The target was the thiamine biosynthesis protein ThiS from Bacillota.

Target sequence: MIKVNGLKIEFKHGMTVADALKSAGKSPDSMTLVVLDGKLLPCGQPYKDSLADGSEIRLLPIVSGG

Starting antibody Fv, with heavy (HC) and light (LC) chains each numbered sequentially: VH: QVQLVESGGGVVQPGRSLRLSCAASGFTVSDYFMHWVRQTPDRGLEWVAIIFHNGNIKFYADSVKGRFTISRDNYKNTLYLQMNSLRAEDTAVYFCARESEPGIIGLGLAYWGQGTLVTVSS VL: DIQMTQSPSTLSASVGDRVTITCRASQSIDDYLAWYQQKPGKAPKLLIYKASNLQTGVPSRFSGSGSGTEFTLTISGLQPDDFVTYYCLQVMELATFGQGTKVEIK

Predicted complex (target, then binder):
């Protein structure tokens, strides 16, 4: 099981961050930070980082009100 | 041993500026997500700002956005909060705080300084 | 913006009591919630992270539960040092504190 902003996504072997974001209906733009298991991923790349079962992804918008 | 020591608080008039410092020891400040948090008796704890461990990404609470700037000096191992256009509602004890683990955000603020008092009064 | 509503604001209890403090998030924060204790004149102390994990060095009488939008901190067998203020913190999206709960001796 993978989480994207708390939304549960089924884990599949070989799954990447990009795969999980697509499954969650997310298309992060240049104004969105991607955090994998608490670690910030480099911005503006294809997000081919490998996932493990139990991985958690958070999206932080750069221009959010907070 | 991890230590955070805030300084630079004081009494200032509305509209003026003040810079707070947070001297860190026992860890390298650039390895961590670092925060400022403030507290008043009537509003409790309020998160103010974060600087990411990479140093280029910063976020602010709406109440201070455009007026406050978080920054750090890696050679001095020190975190800063530049506070411009101060208002009476900015009167608070200001704490610096560190995330639990290097390069990790979202586990909570495990280490705190003692706080420094800022009073904005005419 | 994620709002955190903490209840009650004040709680009266006796040494040895079991008490529960509640936080409610305005939207799901999954388990990205922390609990803090704060003694007068001191910085907050982290008690619980990720909703239910006890921070190292925190007594086992403290426990946390919940996920999504509703969370509880439970203190089983209140001790004299526990009559202080408690805060929740969401860390799903930046950070937002609850308003605090003061635990007072009856």
């Amino acid at each position: 099981m993978i989480k994207v902003n708390g939304l549960k996504i089924e884990f599949k072997h070989g799954m990447t961050v990009a795969d999980a974001l697509k499954s969650a209906g997310k298309s992060p733009d240049s104004m969105t930070l991607v955090v994998l298991d608490g670690k910030l991923l480099p911005c503006g790349q294809p997000y081919k980082d490998s996932l493990a079962d139990g991985s958690e992804i958070r999206l932080l918008p750069i221009v959010s009100g907070g | 041993q991890v230590q955070l020591v805030e300084s630079g608080g004081g009494v200032v008039q509305p509209g003026r500026s003040l810079r707070l410092s947070c001297a860190a020891s026992g860890f390298t400040v650039s390895d961590y997500f670092m925060h400022w948090v403030r507290q008043t008796p009537d509003r409790g704890l309020e998160w103010v700002a974060i600087i990411f461990h990479n140093g280029n990404i910063k976020f602010y609470a709406d109440s201070v956005k455009g007026r406050f700037t978080i920054s750090r000096d890696n050679y001095k191992n020190t975190l800063y909060l530049q506070m411009n256009s101060l208002r009476a509602e900015d009167t608070a004890v200001y704490f610096c705080a560190r995330e639990s683990e290097p390069g990790i955000i979202g586990l909570g603020l495990a280490y705190w300084g003692q706080g420094t008092l800022v009073t904005v009064s005419s | 913006d994620i709002q955190m509503t903490q209840s009650p604001s004040t709680l009266s209890a006796s040494v040895g009591d079991r008490v529960t403090i509640t936080c409610r998030a305005s939207q799901s924060i999954d388990d990205y919630l922390a609990w803090y204790q704060q003694k007068p004149g001191k910085a907050p102390k982290l008690l619980i992270y990720k909703a239910s994990n006890l921070q190292t060095g925190v007594p086992s009488r403290f426990s946390g539960s919940g996920s999504g939008t509703e969370f509880t901190l439970t203190i089983s067998g209140l001790q004299p040092d526990d009559f202080v203020t408690y805060y929740c913190l969401q860390v799903m999206e930046l950070a937002t504190f609850g308003q605090g709960t003061k635990v007072e001796i009856k």

However believable they look, all structures and binding effects here were computed, not measured.

## Mutant 1: HC 59

Binding after swapping F to I at HC position 59, in CDR-H2, was predicted to be stronger. The phenylalanine had rested against target L33, P61 and I62. Isoleucine kept only I62, while HC I105 gained contact with target V35. Perhaps the smaller side chain let the hydrophobic surfaces settle together better. This became the template.

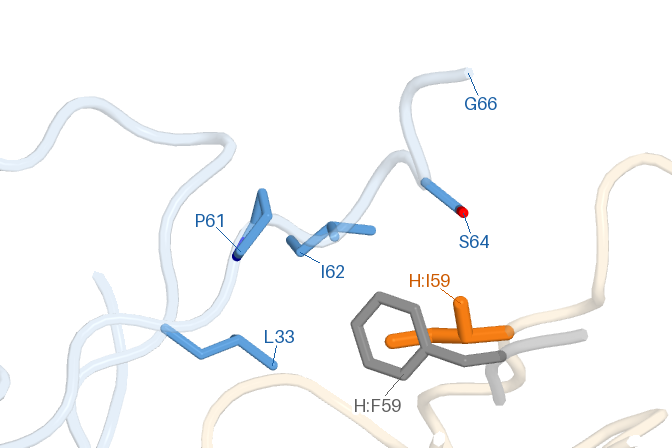
F to I at HC 59 near target L33, P61 and I62, with the old side chain gray, the new one orange and target residues blue. Dashes in these pictures mark polar contacts in a single prediction; the discussion ignores those that don't recur across predictions.

## Mutant 2: HC 105 and 106

Adding I to T at HC position 105 and G to D at HC position 106 was expected to weaken binding greatly. In CDR-H3, I105 had touched target V35 and hydrogen-bonded through its backbone to target G38 and R58, which G106 only grazed. The mutant could not be placed reliably, leaving its contacts unknown.

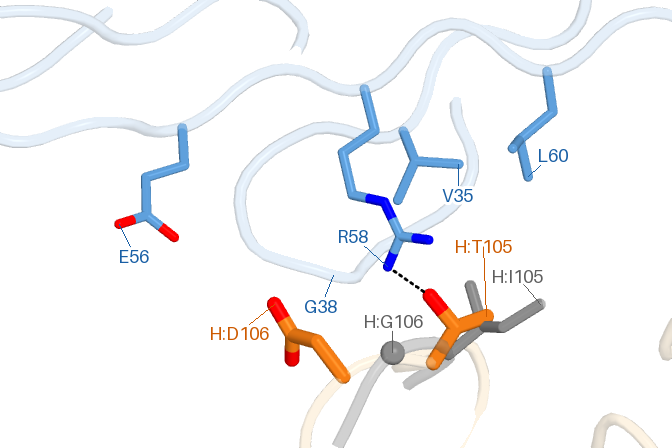
I to T at HC 105 and G to D at HC 106, with target V35, G38 and R58.

## Mutant 3: HC 105

My read on the prediction for I to N at HC position 105: probably no real difference. Asparagine kept the backbone bonds, lost target V35 and added a hydrogen bond to target R58, while LC E93 picked up target P61. The polar gain may have offset the hydrophobic loss. The template stayed.

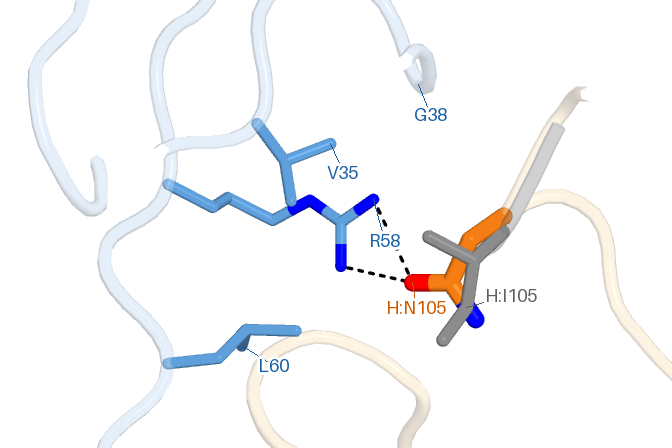
I to N at HC 105, with target V35, G38 and R58.

## Mutant 4: HC 106 and LC 91

With G to M at HC position 106 and V to I at LC position 91, the binder was predicted to fall far behind the template. HC 106 still skimmed target R58, and LC 91, in CDR-L3, kept its backbone bond to that arginine. The contacts did not explain the drop, though the extra bulk may have crowded the loops.

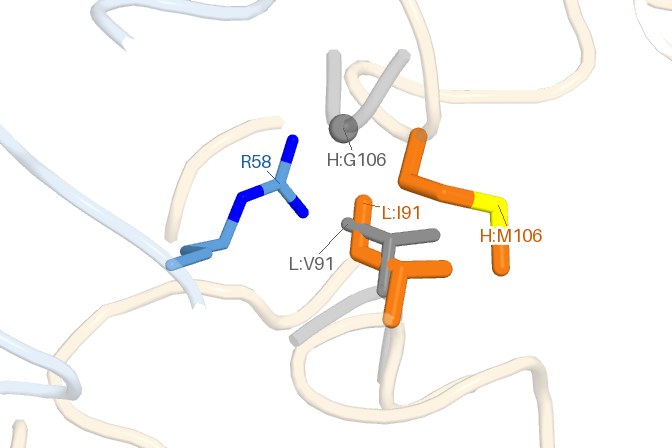
G to M at HC 106 and V to I at LC 91, beside target R58.

## Mutant 5: LC 30 and 93

The mutant with D to E at LC position 30 and E to D at LC position 93 was judged a far worse binder in the modelling. D30, in CDR-L1, had lain against target K3 and G6 and formed a salt bridge with K3, despite target E56 nearby. E93, in CDR-L3, had brushed target L59 and L60. Both charges were conserved, yet no dependable complex emerged, hinting that side-chain length mattered at one site or both.

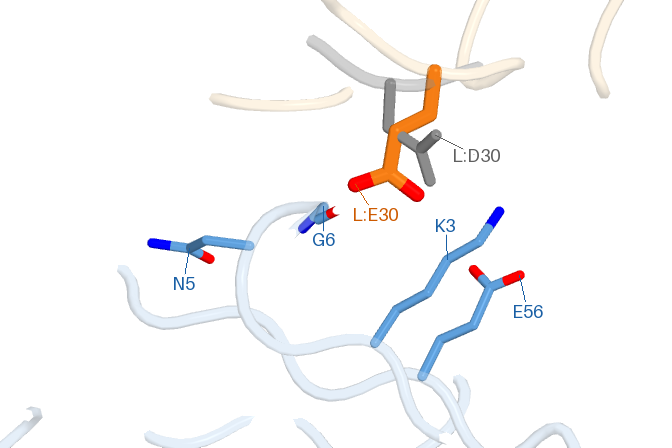
D to E at LC 30, with target K3, G6 and E56.

## Mutant 6: HC 105 and LC 32

Predicted binding after I to R at HC position 105 and Y to F at LC position 32 was much weaker. LC Y32 had leaned on target R58 and hydrogen-bonded to target E56, and phenylalanine lacks that hydroxyl. Arginine at HC 105 would also bring positive charge toward target R58. Either could have hurt, but the pose was too uncertain to tell.

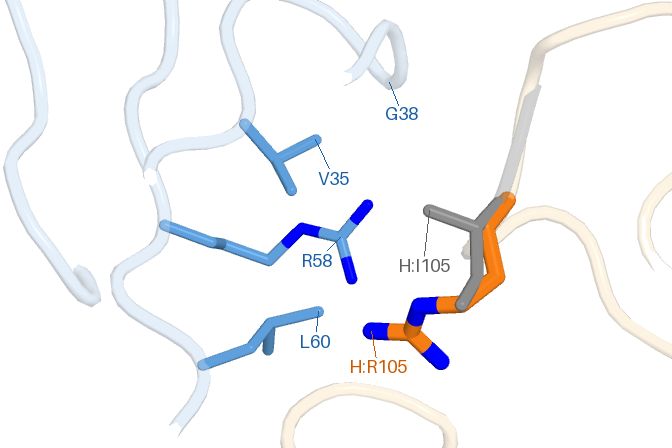
I to R at HC 105, laid onto the earlier design's pose, with target V35, G38 and R58.

## Mutant 7: HC 59 and LC 92

Adding I to T at HC position 59 and M to V at LC position 92 was expected to make binding far weaker. HC I59 had contacted target I62. LC M92 had covered target N5 and R58, with a backbone bond to R58. No trustworthy pose resulted. Threonine's polarity and valine's shorter reach were both plausible causes.

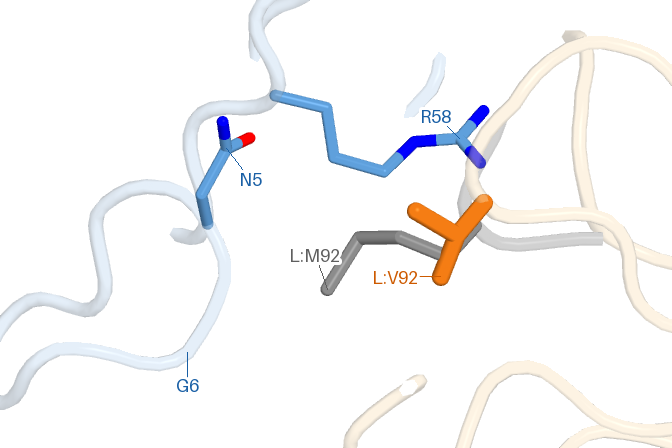
M to V at LC 92, with target N5, G6 and R58.

## Mutant 8: HC 59 and LC 93

My read on the model of I to L at HC position 59 with E to F at LC position 93: probably a gain in affinity. Leucine retained target I62. Where glutamate had hardly reached target L59 and L60, phenylalanine settled against target N5, although HC I105 lost target V35. The new aromatic contact may have helped, but neither swap was tested alone. Both entered the template.

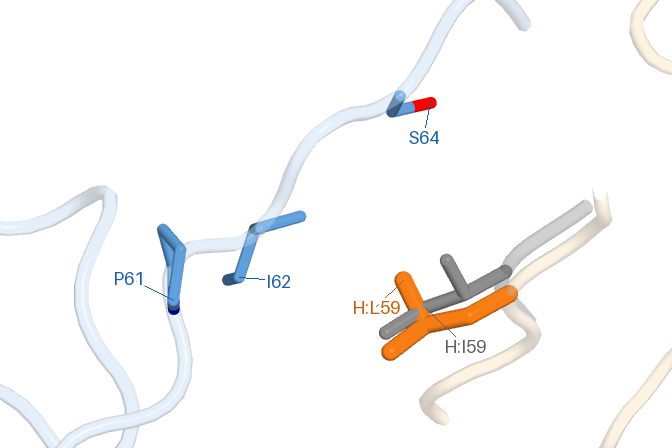
I to L at HC 59, with target P61, I62 and S64.

## Mutant 9: HC 59 and LC 30

Carrying L to H at HC position 59 and D to R at LC position 30, the binder was predicted to underperform the template badly. Histidine put a polar ring where leucine had met target I62, and arginine reversed the charge that had paired with target K3. Repulsion seemed plausible, but no reliable pose supported blaming either swap.

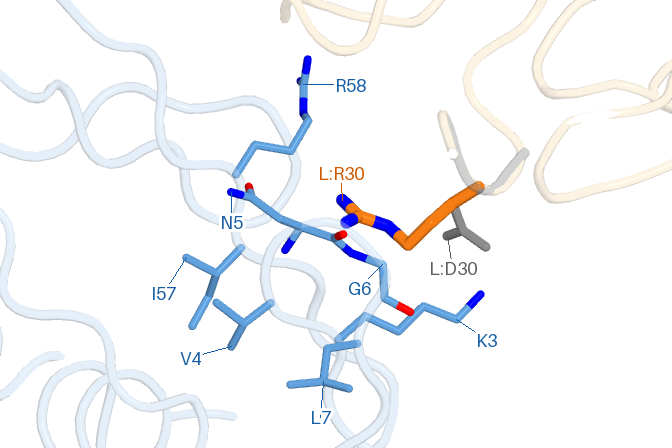
D to R at LC 30, laid onto the earlier design's pose, with target K3, N5 and G6.

## Mutant 10: HC 104 and LC 92

The mutant combining I to R at HC position 104 with M to V at LC position 92 was computed to bind far worse. HC I104, in CDR-H3, had sat against target G38 and K39, where the lysine might repel an arginine. Valine again shortened the side chain facing target N5 and R58. The placement was uncertain, and so was each swap's share.

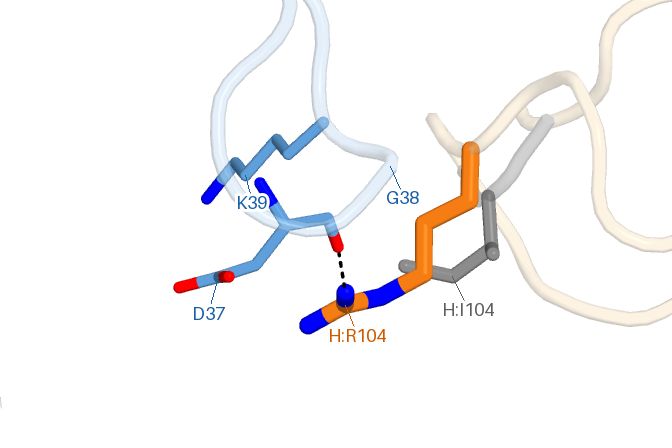
I to R at HC 104, with target D37, G38 and K39.

## Mutant 11: HC 54 and LC 32

Modelled binding after N to Q at HC position 54 and Y to M at LC position 32 was much weaker. HC 54, in CDR-H2, only grazed target L40 either way. Methionine kept tyrosine's contact with target R58 but lost the hydrogen bond to target E56. That loss was a possible cause, also consistent with mutant 6, although neither mutant isolated it.

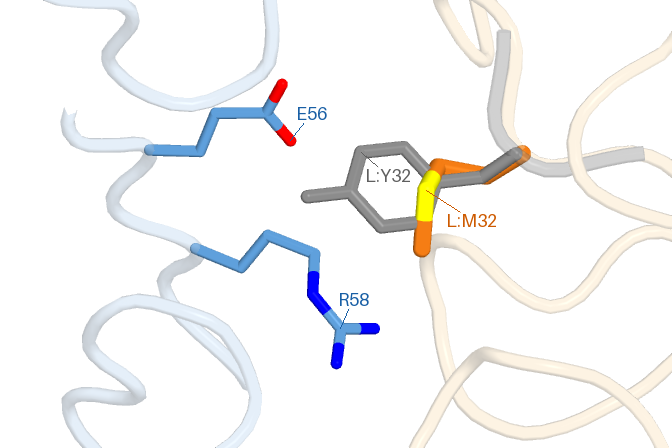
Y to M at LC 32, with target E56 and R58.

## Mutant 12: LC 92

Adding M to S at LC position 92 was predicted to weaken binding sharply. Serine preserved the backbone bond to target R58 but lost methionine's packing against target N5 and R58, and LC F93 lost N5 too. This lone swap suggested that the long nonpolar side chain mattered, in line with both valine mutants.

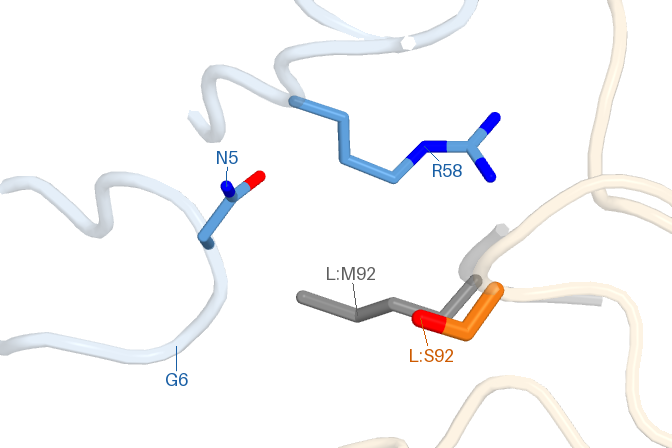
M to S at LC 92, with target N5, G6 and R58.

## Mutant 13: HC 53 and 105

My read on the prediction for H to D at HC position 53 with I to N at HC position 105: probably a gain in affinity. HC 53, in CDR-H2, had no lasting target contact before or after. N105 kept the backbone bonds and again added a hydrogen bond to target R58. This time isoleucine had no V35 contact to lose, which might explain the difference from mutant 3, though D53 could have helped indirectly. Both swaps joined the template.

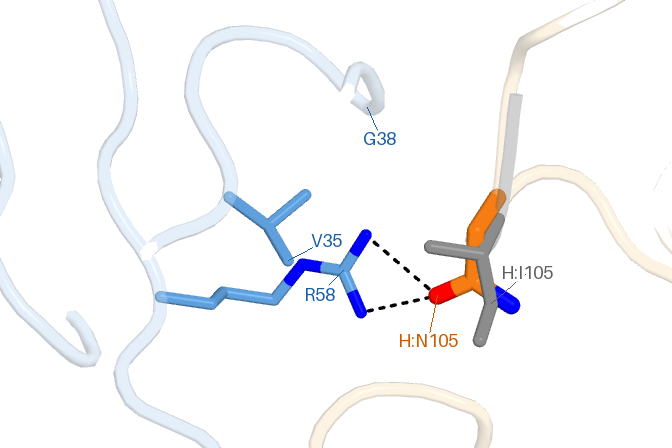
I to N at HC 105, with target V35, G38 and R58.

## Mutant 14: HC 59

With L to M at HC position 59, the binder was expected to track the template closely. Both residues contacted target I62, suggesting that this spot accepted either nonpolar chain. Leucine stayed.

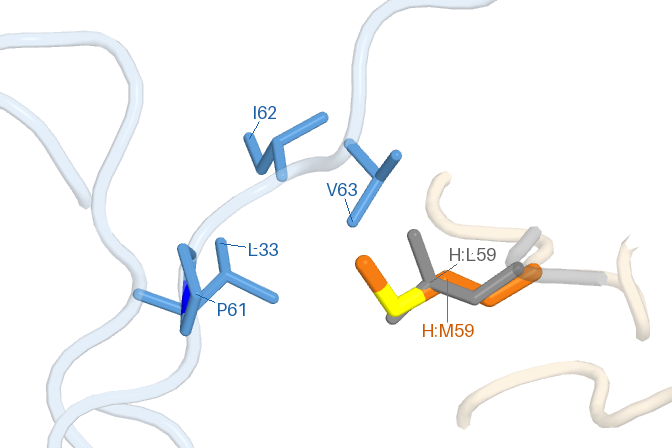
L to M at HC 59, with target L33, P61 and I62.

## Mutant 15: LC 92 and 94

The mutant with M to W at LC position 92 and L to Y at LC position 94 was judged a worse binder in the modelling. Tryptophan kept methionine's contacts with target N5 and R58, while LC 94 shifted from brushing target L60 to brushing target I62 and S64. LC F93 traded target N5 for P61, and LC D30 lost its contact with target G6. The larger rings may have displaced their neighbours, and neither was kept.

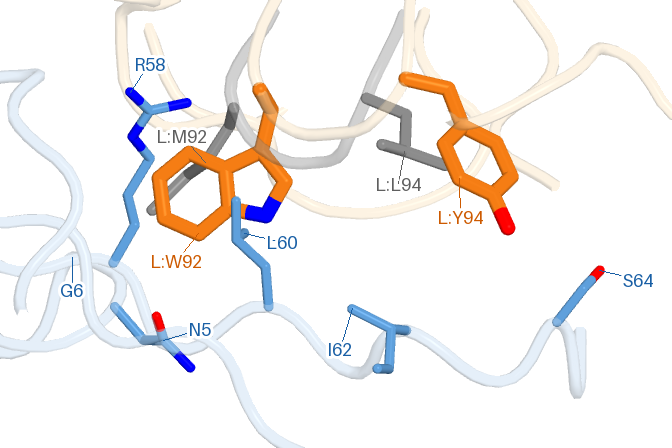
M to W at LC 92 and L to Y at LC 94, with target N5, R58, L60 and I62.

## What ThiS wanted

Mutant 13 was best overall, with a confidently modelled interface and far stronger predicted binding than the start. It carried HC D53, L59 and N105, plus LC F93.

Final sequence: VH: QVQLVESGGGVVQPGRSLRLSCAASGFTVSDYFMHWVRQTPDRGLEWVAIIFDNGNIKLYADSVKGRFTISRDNYKNTLYLQMNSLRAEDTAVYFCARESEPGINGLGLAYWGQGTLVTVSS VL: DIQMTQSPSTLSASVGDRVTITCRASQSIDDYLAWYQQKPGKAPKLLIYKASNLQTGVPSRFSGSGSGTEFTLTISGLQPDDFVTYYCLQVMFLATFGQGTKVEIK

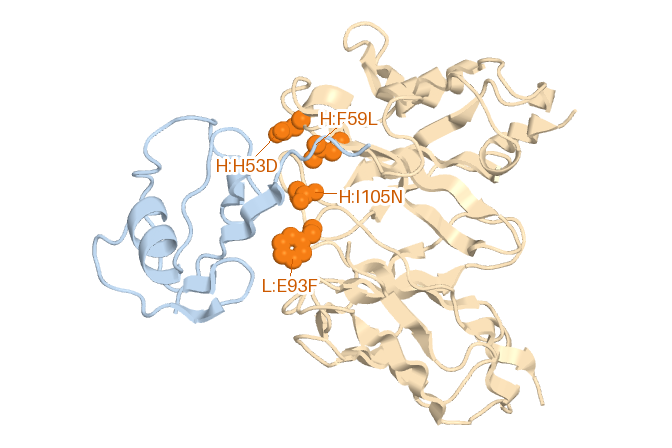
The final complex, with the target pale blue, the binder pale orange and side chains that differ from the start as orange spheres.

The predictions favored surrounding target R58 with hydrogen bonds from HC N105 and the LC 91 and 92 backbones, plus packing from LC Y32 and a long, flexible LC M92. The best design also set LC F93 against target N5, LC D30 against target K3, and LC Y32's hydroxyl and LC K50's charge against target E56.

Elsewhere they favored nonpolar side chains: a medium-sized aliphatic one at HC 59 for target I62, the untested HC F52 and I57 over target L33, and HC I104 beside target G38 and K39.

The clearest thing to avoid was shrinking LC 92 to serine. Less certainly, since these swaps came in pairs, the predictions disfavored arginine near target K3, K39 or R58, polar residues at HC 59, losing the LC 32 hydroxyl, and replacing HC G106.